The target is a bacterial DUF4160 domain-containing protein, and the sequence used here may cover just one domain of it.

Target sequence: MGKVESFNLDGLDLFFNSHDHWPPHFHVRKPGQWEIRVFFLLCNQENGLNFQVKWPANAKISSKEKKQILDHVLANRSTLLIEWEAKVCTWEN

The site combines aromatic and proline residues in loops with leucines on a helix and a nearby strand. The binder is a 115-residue nanobody, numbered sequentially rather than by an antibody scheme.

Starting nanobody: QLQLVESGGGLVQAGGSMRLSCAASRNTADMVVGWHRQAPGKQRELVAKIFGDLTRYADSVKGRFTISRDNTKNTVYLQMNSLKVEDTAVYYCAAEDDVTDDEYWGQGTQVTVSS

Predicted structure:
Amino acid sequence: MGKVESFNLDGLDLFFNSHDHWPPHFHVRKPGQWEIRVFFLLCNQENGLNFQVKWPANAKISSKEKKQILDHVLANRSTLLIEWEAKVCTWEN
Amino acid sequence: QLQLVESGGGLVQAGGSMRLSCAASRNTADMVVGWHRQAPGKQRELVAKIFGDLTRYADSVKGRFTISRDNTKNTVYLQMNSLKVEDTAVYYCAAEDDVTDDEYWGQGTQVTVSS
Repeated sequence: MGKVESFNLDGLDLFFNSHDHWPPHFHVRKPGQWEIRVFFLLCNQENGLNFQVKWPANAKISSKEKKQILDHVLANRSTLLIEWEAKVCTWEN
Repeated sequence: QLQLVESGGGLVQAGGSMRLSCAASRNTADMVVGWHRQAPGKQRELVAKIFGDLTRYADSVKGRFTISRDNTKNTVYLQMNSLKVEDTAVYYCAAEDDVTDDEYWGQGTQVTVSS
């Protein structure tokens, strides 16, 4: 696991998993509560945060948390992609 | 569970075009769906994959093949243009569940490109 260096969010763990696959994503974990995968190339202002819940199945991510994550993703998209390509090493397929 | 069924293969002359279809038994919009191919005597290789609006292609098919999806039909397509004899292979549709890491595979459809 490598920490996301592009930005920080208080109370949330942001990381890449070395066994992650395409498409480019990072993990956001609220300790003890939930973990999601964020597909940062698919996020935009119109449709919001593009993510999938890893656990639990009925995770409750607040609207404020989604907005906070989205704003930082949009501000740091290019550096997130550079980090993903450097830290995940999945590529060619 | 998930079932994938390929169709659209057959015989085509070099330079021609063909469209393969991969029908899914349920919505795959949240999965990575890809086309793979296996030519005689060779290992299976990824040809193209799609997730949301993101696509990726093998270098050997860039500019000639286009992967797309129609979520209203639970179907992923591979449009193959400017076909070459070396594109001859069995083409397989596969889907990967990102949460469970499960892979689902179709039965394959033969594509034969004659010169």

At the outset, the binder's Val32 in CDR1 and Lys49, Phe51, Leu54 and Arg56 in CDR2 gather around target Trp22. Binder Asp30 and Asp98 form backbone hydrogen bonds with target Gln52 and Arg37, respectively. Every structure, gain, loss and neutral result here is computed rather than measured.

## Mutant 1: F51V

Replacing the binder's Phe51 with valine weakens predicted binding. The phenylalanine lies against target Trp22, Pro23, Phe39 and Leu42, whereas the valine mutant cannot be placed reliably. In this setting, the large ring may be needed to bridge the loops and the helix.

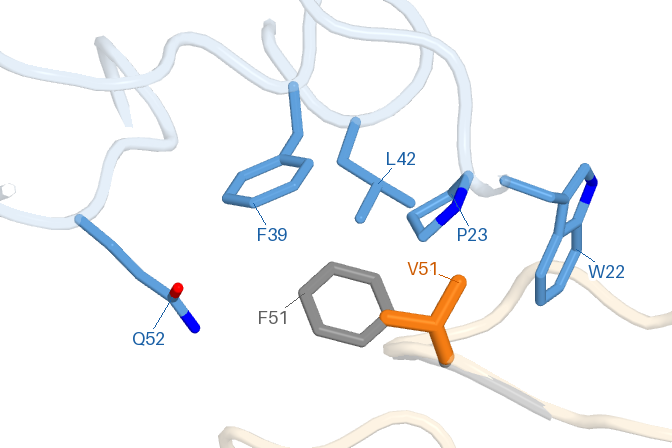
F51V laid onto the earlier pose, with the old side chain gray, the new one orange, and target Trp22, Pro23, Phe39, Leu42 and Gln52 blue. In every panel, a dashed line is a polar contact in that particular model; some don't hold up in repeat predictions, and the text doesn't count them.

## Mutant 2: T55R

Predicted affinity is about the same with arginine in place of CDR2's Thr55. Both side chains only graze target Trp22, so the added length and charge seem to find no partner. Threonine stays.

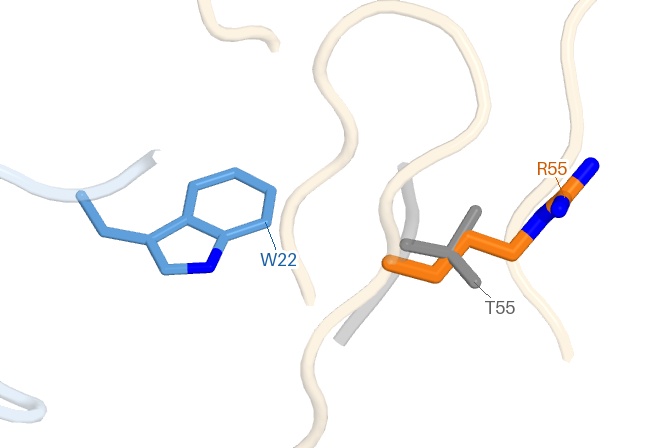
T55R beside target Trp22.

## Mutant 3: F51L

With leucine at position 51, the nanobody is less likely to bind, by the model. No dependable pose emerges. Leucine is still hydrophobic, but it may not cover the patch between target Trp22 and Leu42 as the flat ring does in the starting design.

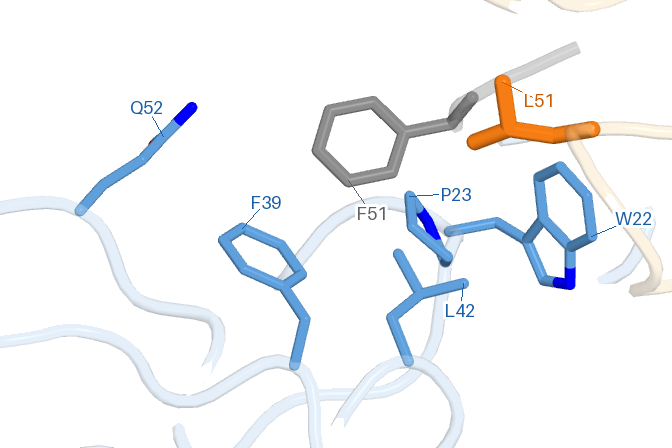
F51L among target Trp22, Pro23, Phe39, Leu42 and Gln52.

## Mutant 4: R56Y

Swapping CDR2's Arg56 for tyrosine is expected to reduce affinity. Arginine rests against target Trp22 and Trp91, and its flat, positively charged tip generally pairs well with tryptophan rings. Losing that pairing could explain the result, although the mutant's placement is uncertain.

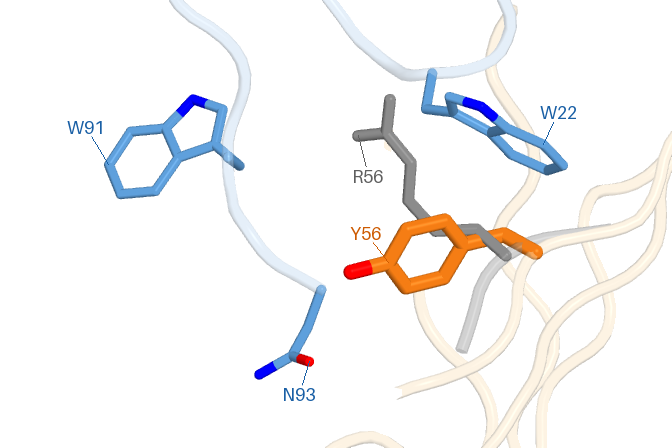
R56Y with target Trp22, Trp91 and Asn93.

## Mutant 5: L54I

Predicted affinity decreases when CDR2's Leu54 becomes isoleucine, so the start remains the best design so far. Leucine nestles among target Trp22, Leu41 and Leu42, while the mutant has no clear binding geometry. The two side chains are the same size but branch differently, which suggests that shape matters here.

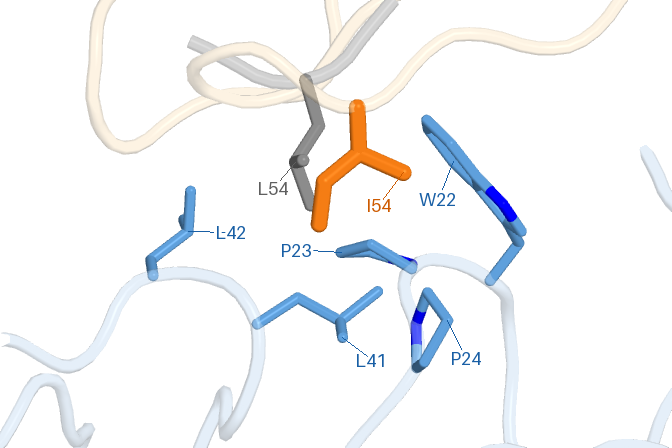
L54I near target Trp22, Pro23, Pro24, Leu41 and Leu42.

## Mutant 6: D30T and G52A

Together, D30T in CDR1 and G52A in CDR2 are expected to enhance affinity, and both are carried forward. Binder position 30 trades its backbone hydrogen bond to target Gln52 for packing against Leu42. Binder Gly52 only brushes that leucine, but the methyl group of Ala52 gives the loop a contact with target Leu41.

The pose also shifts. Binder Val32 gains target Pro23, and binder Phe51 gains Pro24 and Leu41 while leaving Phe39. Binder Leu54 loses Leu42, and Asp98 loses its bond to target Arg37. Better nonpolar coverage of the helix may account for the gain, but neither swap can be credited alone.

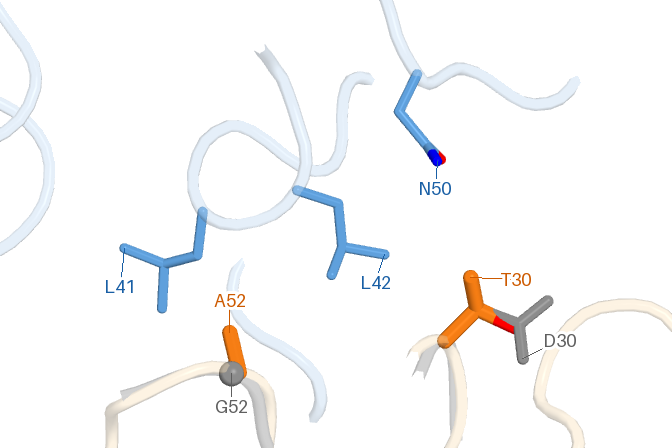
D30T and G52A with target Leu41, Leu42 and Asn50, the old binder laid onto the new pose.

## Mutant 7: I50L and F51L

Placing leucine at both CDR2 positions 50 and 51 makes predicted binding far weaker. Binder Ile50 hardly meets target Trp22, whereas binder Phe51 now spans Trp22, Pro23, Pro24, Leu41 and Leu42. Loss of the ring is the likelier cause, given mutant 3, but the swaps come together and yield no trustworthy pose.

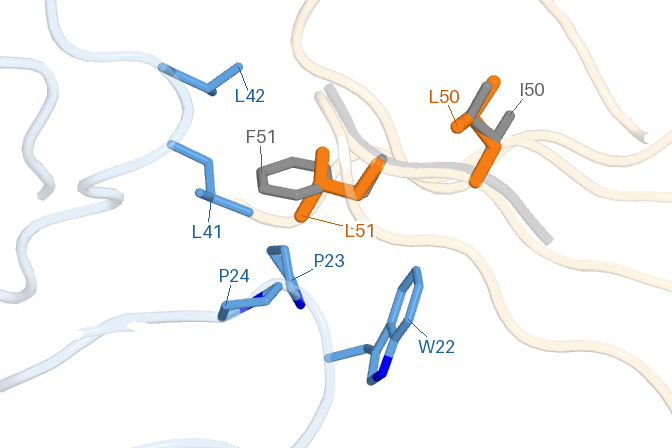
I50L and F51L laid onto the earlier pose, with target Trp22, Pro23, Pro24, Leu41 and Leu42.

## Mutant 8: Y57F

Changing CDR2's Tyr57 to phenylalanine leaves predicted affinity essentially level. Tyrosine skims target Trp91, and phenylalanine has no consistent contact. The hydroxyl appears to contribute little, and the swap is not kept.

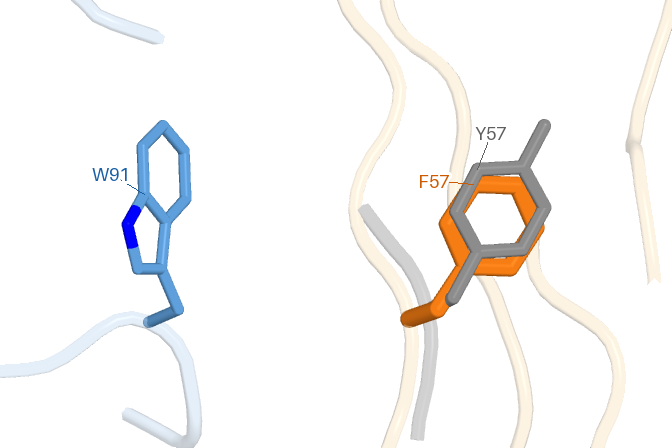
Y57F near target Trp91.

## Mutant 9: D98P

Predicted affinity increases with proline replacing Asp98 in CDR3, making this the best design so far. Proline keeps the aspartate's contact with target Pro23 and adds Phe39, which the binder's Val99 now reaches too. A nonpolar ring probably suits this patch better than a carboxylate, and it may also stiffen the loop.

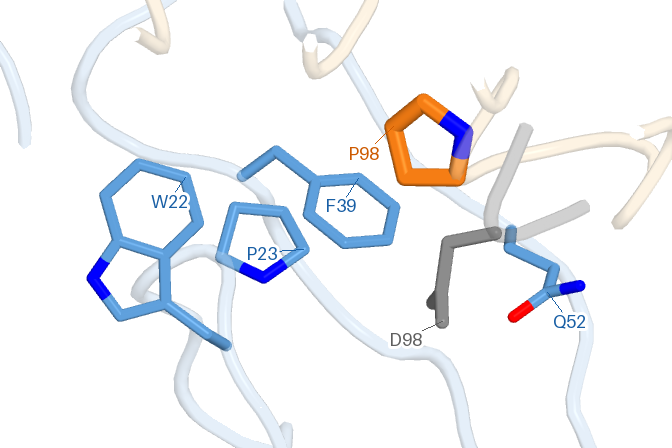
D98P with target Trp22, Pro23, Phe39 and Gln52.

## Mutant 10: F51V

In a binder carrying Thr30, Ala52 and Pro98, F51V gives stronger predicted binding and is retained. Valine holds on to target Trp22, Pro23 and Leu42 but gives up Pro24 and Leu41. Meanwhile, binder Val99 gains a contact with the target's own Phe51, on the strand.

This reverses the outcome of mutant 1. With Ala52 and Pro98 now sharing the hydrophobic surface, a smaller residue may let CDR3 settle more closely. The value of a swap can depend on the residues around it.

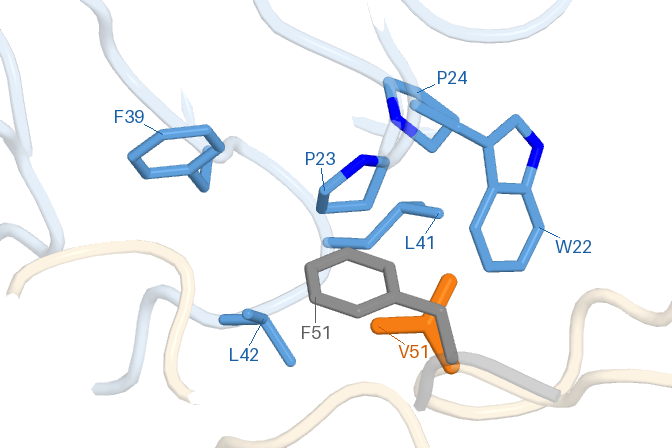
F51V among target Trp22, Pro23, Pro24, Phe39, Leu41 and Leu42.

## Mutant 11: V99L

Lengthening CDR3's Val99 to leucine makes the design less likely to bind, by the model. Leucine preserves the packing against target Phe39 and Phe51 and the backbone hydrogen bond to Gln52, and adds packing against Gln52. These contacts do not explain the decline. Valine stays.

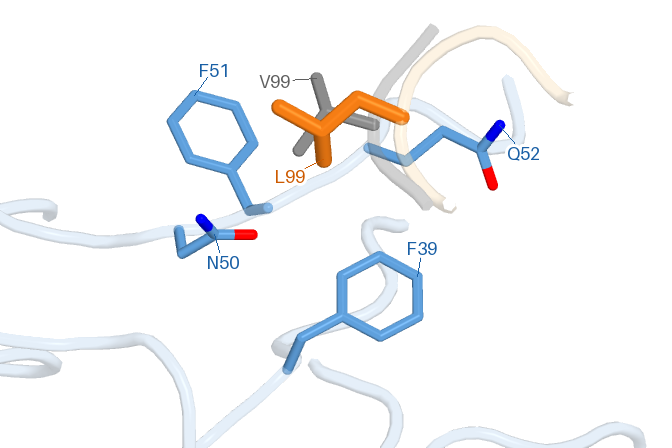
V99L beside target Phe39, Asn50, Phe51 and Gln52.

## Mutant 12: T30Q

Glutamine in place of CDR1's Thr30 is expected to enhance affinity and joins the best design so far. By this stage, threonine makes only glancing contact with target Leu42, Asn47 and Asn50. The longer glutamine forms a hydrogen bond to the backbone of Leu42, which seems to outweigh the loss of contact between binder Val99 and target Phe39.

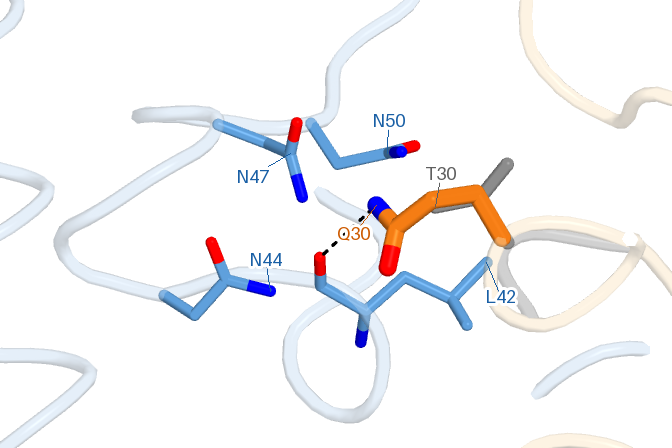
T30Q with target Leu42, Asn44, Asn47 and Asn50.

## Mutant 13: I50L

On its own, I50L makes no appreciable difference to predicted binding and is not adopted. Either side chain sits at the fringe of target Trp22. This fits the idea that F51L drives the loss in mutant 7, although the surrounding sequence differs.

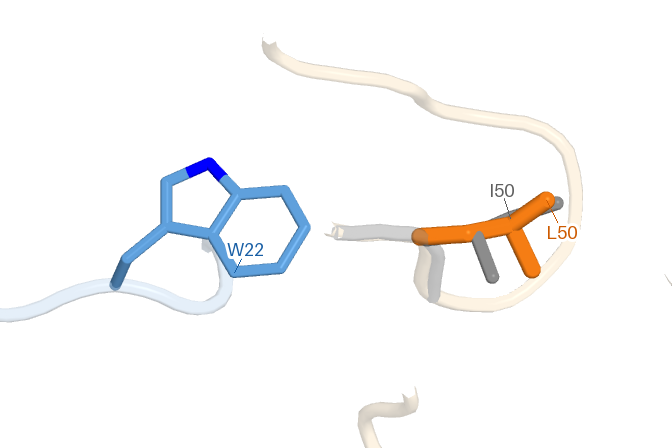
I50L next to target Trp22.

## Mutant 14: R56G

Predicted affinity decreases sharply when the binder's Arg56 is cut back to glycine. In the current pose, arginine lies against target Trp22 and hydrogen-bonds to Thr90. Glycine retains only a faint contact with Trp22, and renewed packing between binder Val99 and target Phe39 does not compensate. The missing side-chain interactions are the probable cause, perhaps along with a looser CDR2.

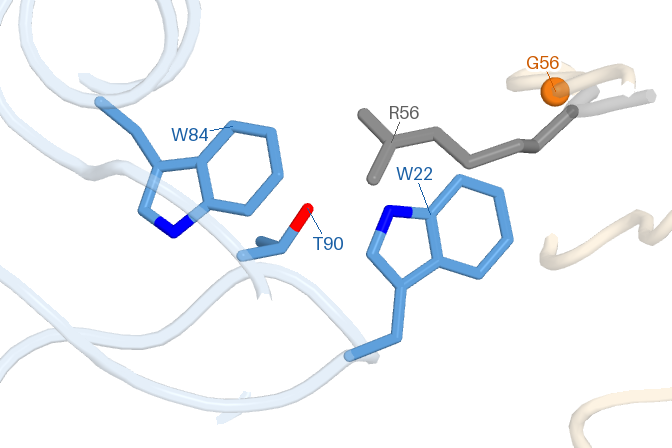
R56G with target Trp22, Trp84 and Thr90.

## Mutant 15: L54E and P98M

Combining L54E in CDR2 with P98M in CDR3 weakens predicted binding, and neither is kept. Glu54 retains target Leu41 and reaches Leu81, but loses Trp22 and Pro24 and brings its negative charge close to target Glu85. Met98 keeps target Pro23 and Phe39, loses Leu42 and gains a backbone hydrogen bond to Gln52.

Elsewhere, binder Val99 loses both its bond to target Gln52 and its contact with target Phe51, while binder Gln30 gains a hydrogen bond to Asn44 and packing against Asn47. Charge repulsion and rearranged CDR3 contacts are both plausible costs, and this mutant cannot separate them.

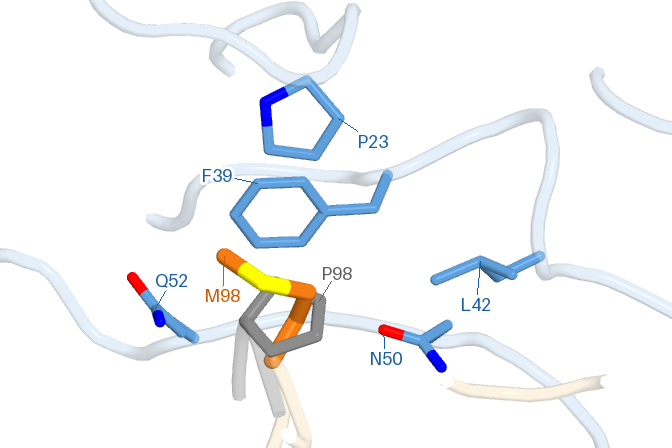
P98M among target Pro23, Phe39, Leu42, Asn50 and Gln52.

## Mutant 16: Q30T and R56H

The pair Q30T and R56H is expected to reduce affinity and is set aside. Thr30 loses the hydrogen bond to the backbone of target Leu42, leaving light contact with Leu42, Asn47 and Asn50. His56 merely brushes target Trp22 and Asn93, with no bond to Thr90, while binder Val99 regains Phe39. Both replacements are shorter, and mutants 12 and 14 suggest that each could contribute to the loss.

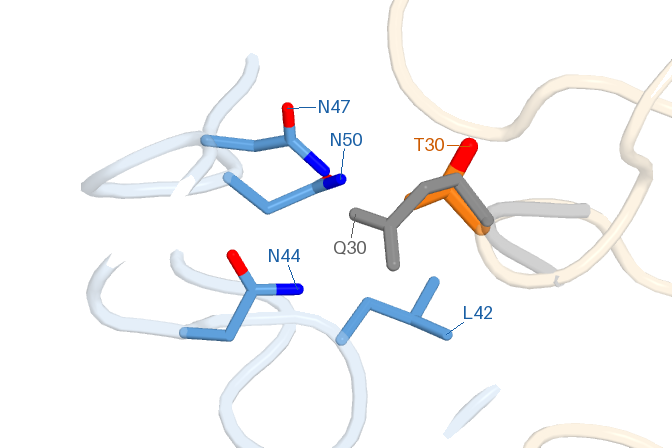
Q30T near target Leu42, Asn44, Asn47 and Asn50.

## The overall best design

Mutant 12 is the best overall, differing from the start by D30Q, F51V, G52A and D98P. Its predicted binding is far stronger than that of the starting nanobody, and its interface is modelled with confidence.

Final nanobody: QLQLVESGGGLVQAGGSMRLSCAASRNTAQMVVGWHRQAPGKQRELVAKIVADLTRYADSVKGRFTISRDNTKNTVYLQMNSLKVEDTAVYYCAAEDPVTDDEYWGQGTQVTVSS

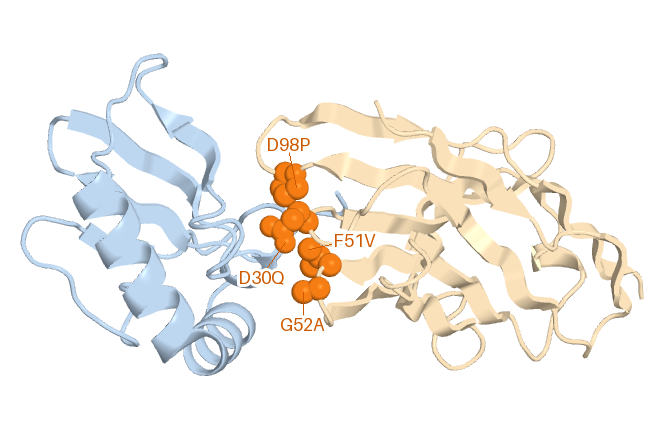
The whole final complex, with the target pale blue, the binder pale orange and the side chains that differ from the start as orange spheres.

## What this target wants

The predictions favor a binder that surrounds target Trp22 and covers the adjoining hydrophobic surface of Pro23, Pro24, Phe39, Leu41 and Leu42. Binder Val32, Lys49, Val51, Leu54 and Arg56 all meet the tryptophan. Leucine is preferred at 54, and arginine at 56, where it supplies both packing and a hydrogen bond to target Thr90. Compact nonpolar residues complete the patch: alanine at 52, though never tested alone, and proline at 98. Position 51 favors phenylalanine in the starting design, but valine in the remodelled interface.

Around that core, the predictions favor glutamine at binder position 30, long enough to reach the backbone of target Leu42, and valine at 99, against target Phe51. Binder Val99 and Asp101 both hydrogen-bond to target Gln52. Binder positions 50, 55 and 57 offer little gain with the swaps tried.

The changes to avoid, by the model, are glycine or tyrosine at 56, isoleucine at 54 and leucine at 99. Histidine at 56 and an acidic residue at 54, close to target Glu85, also look unfavorable, although that evidence comes only from paired swaps.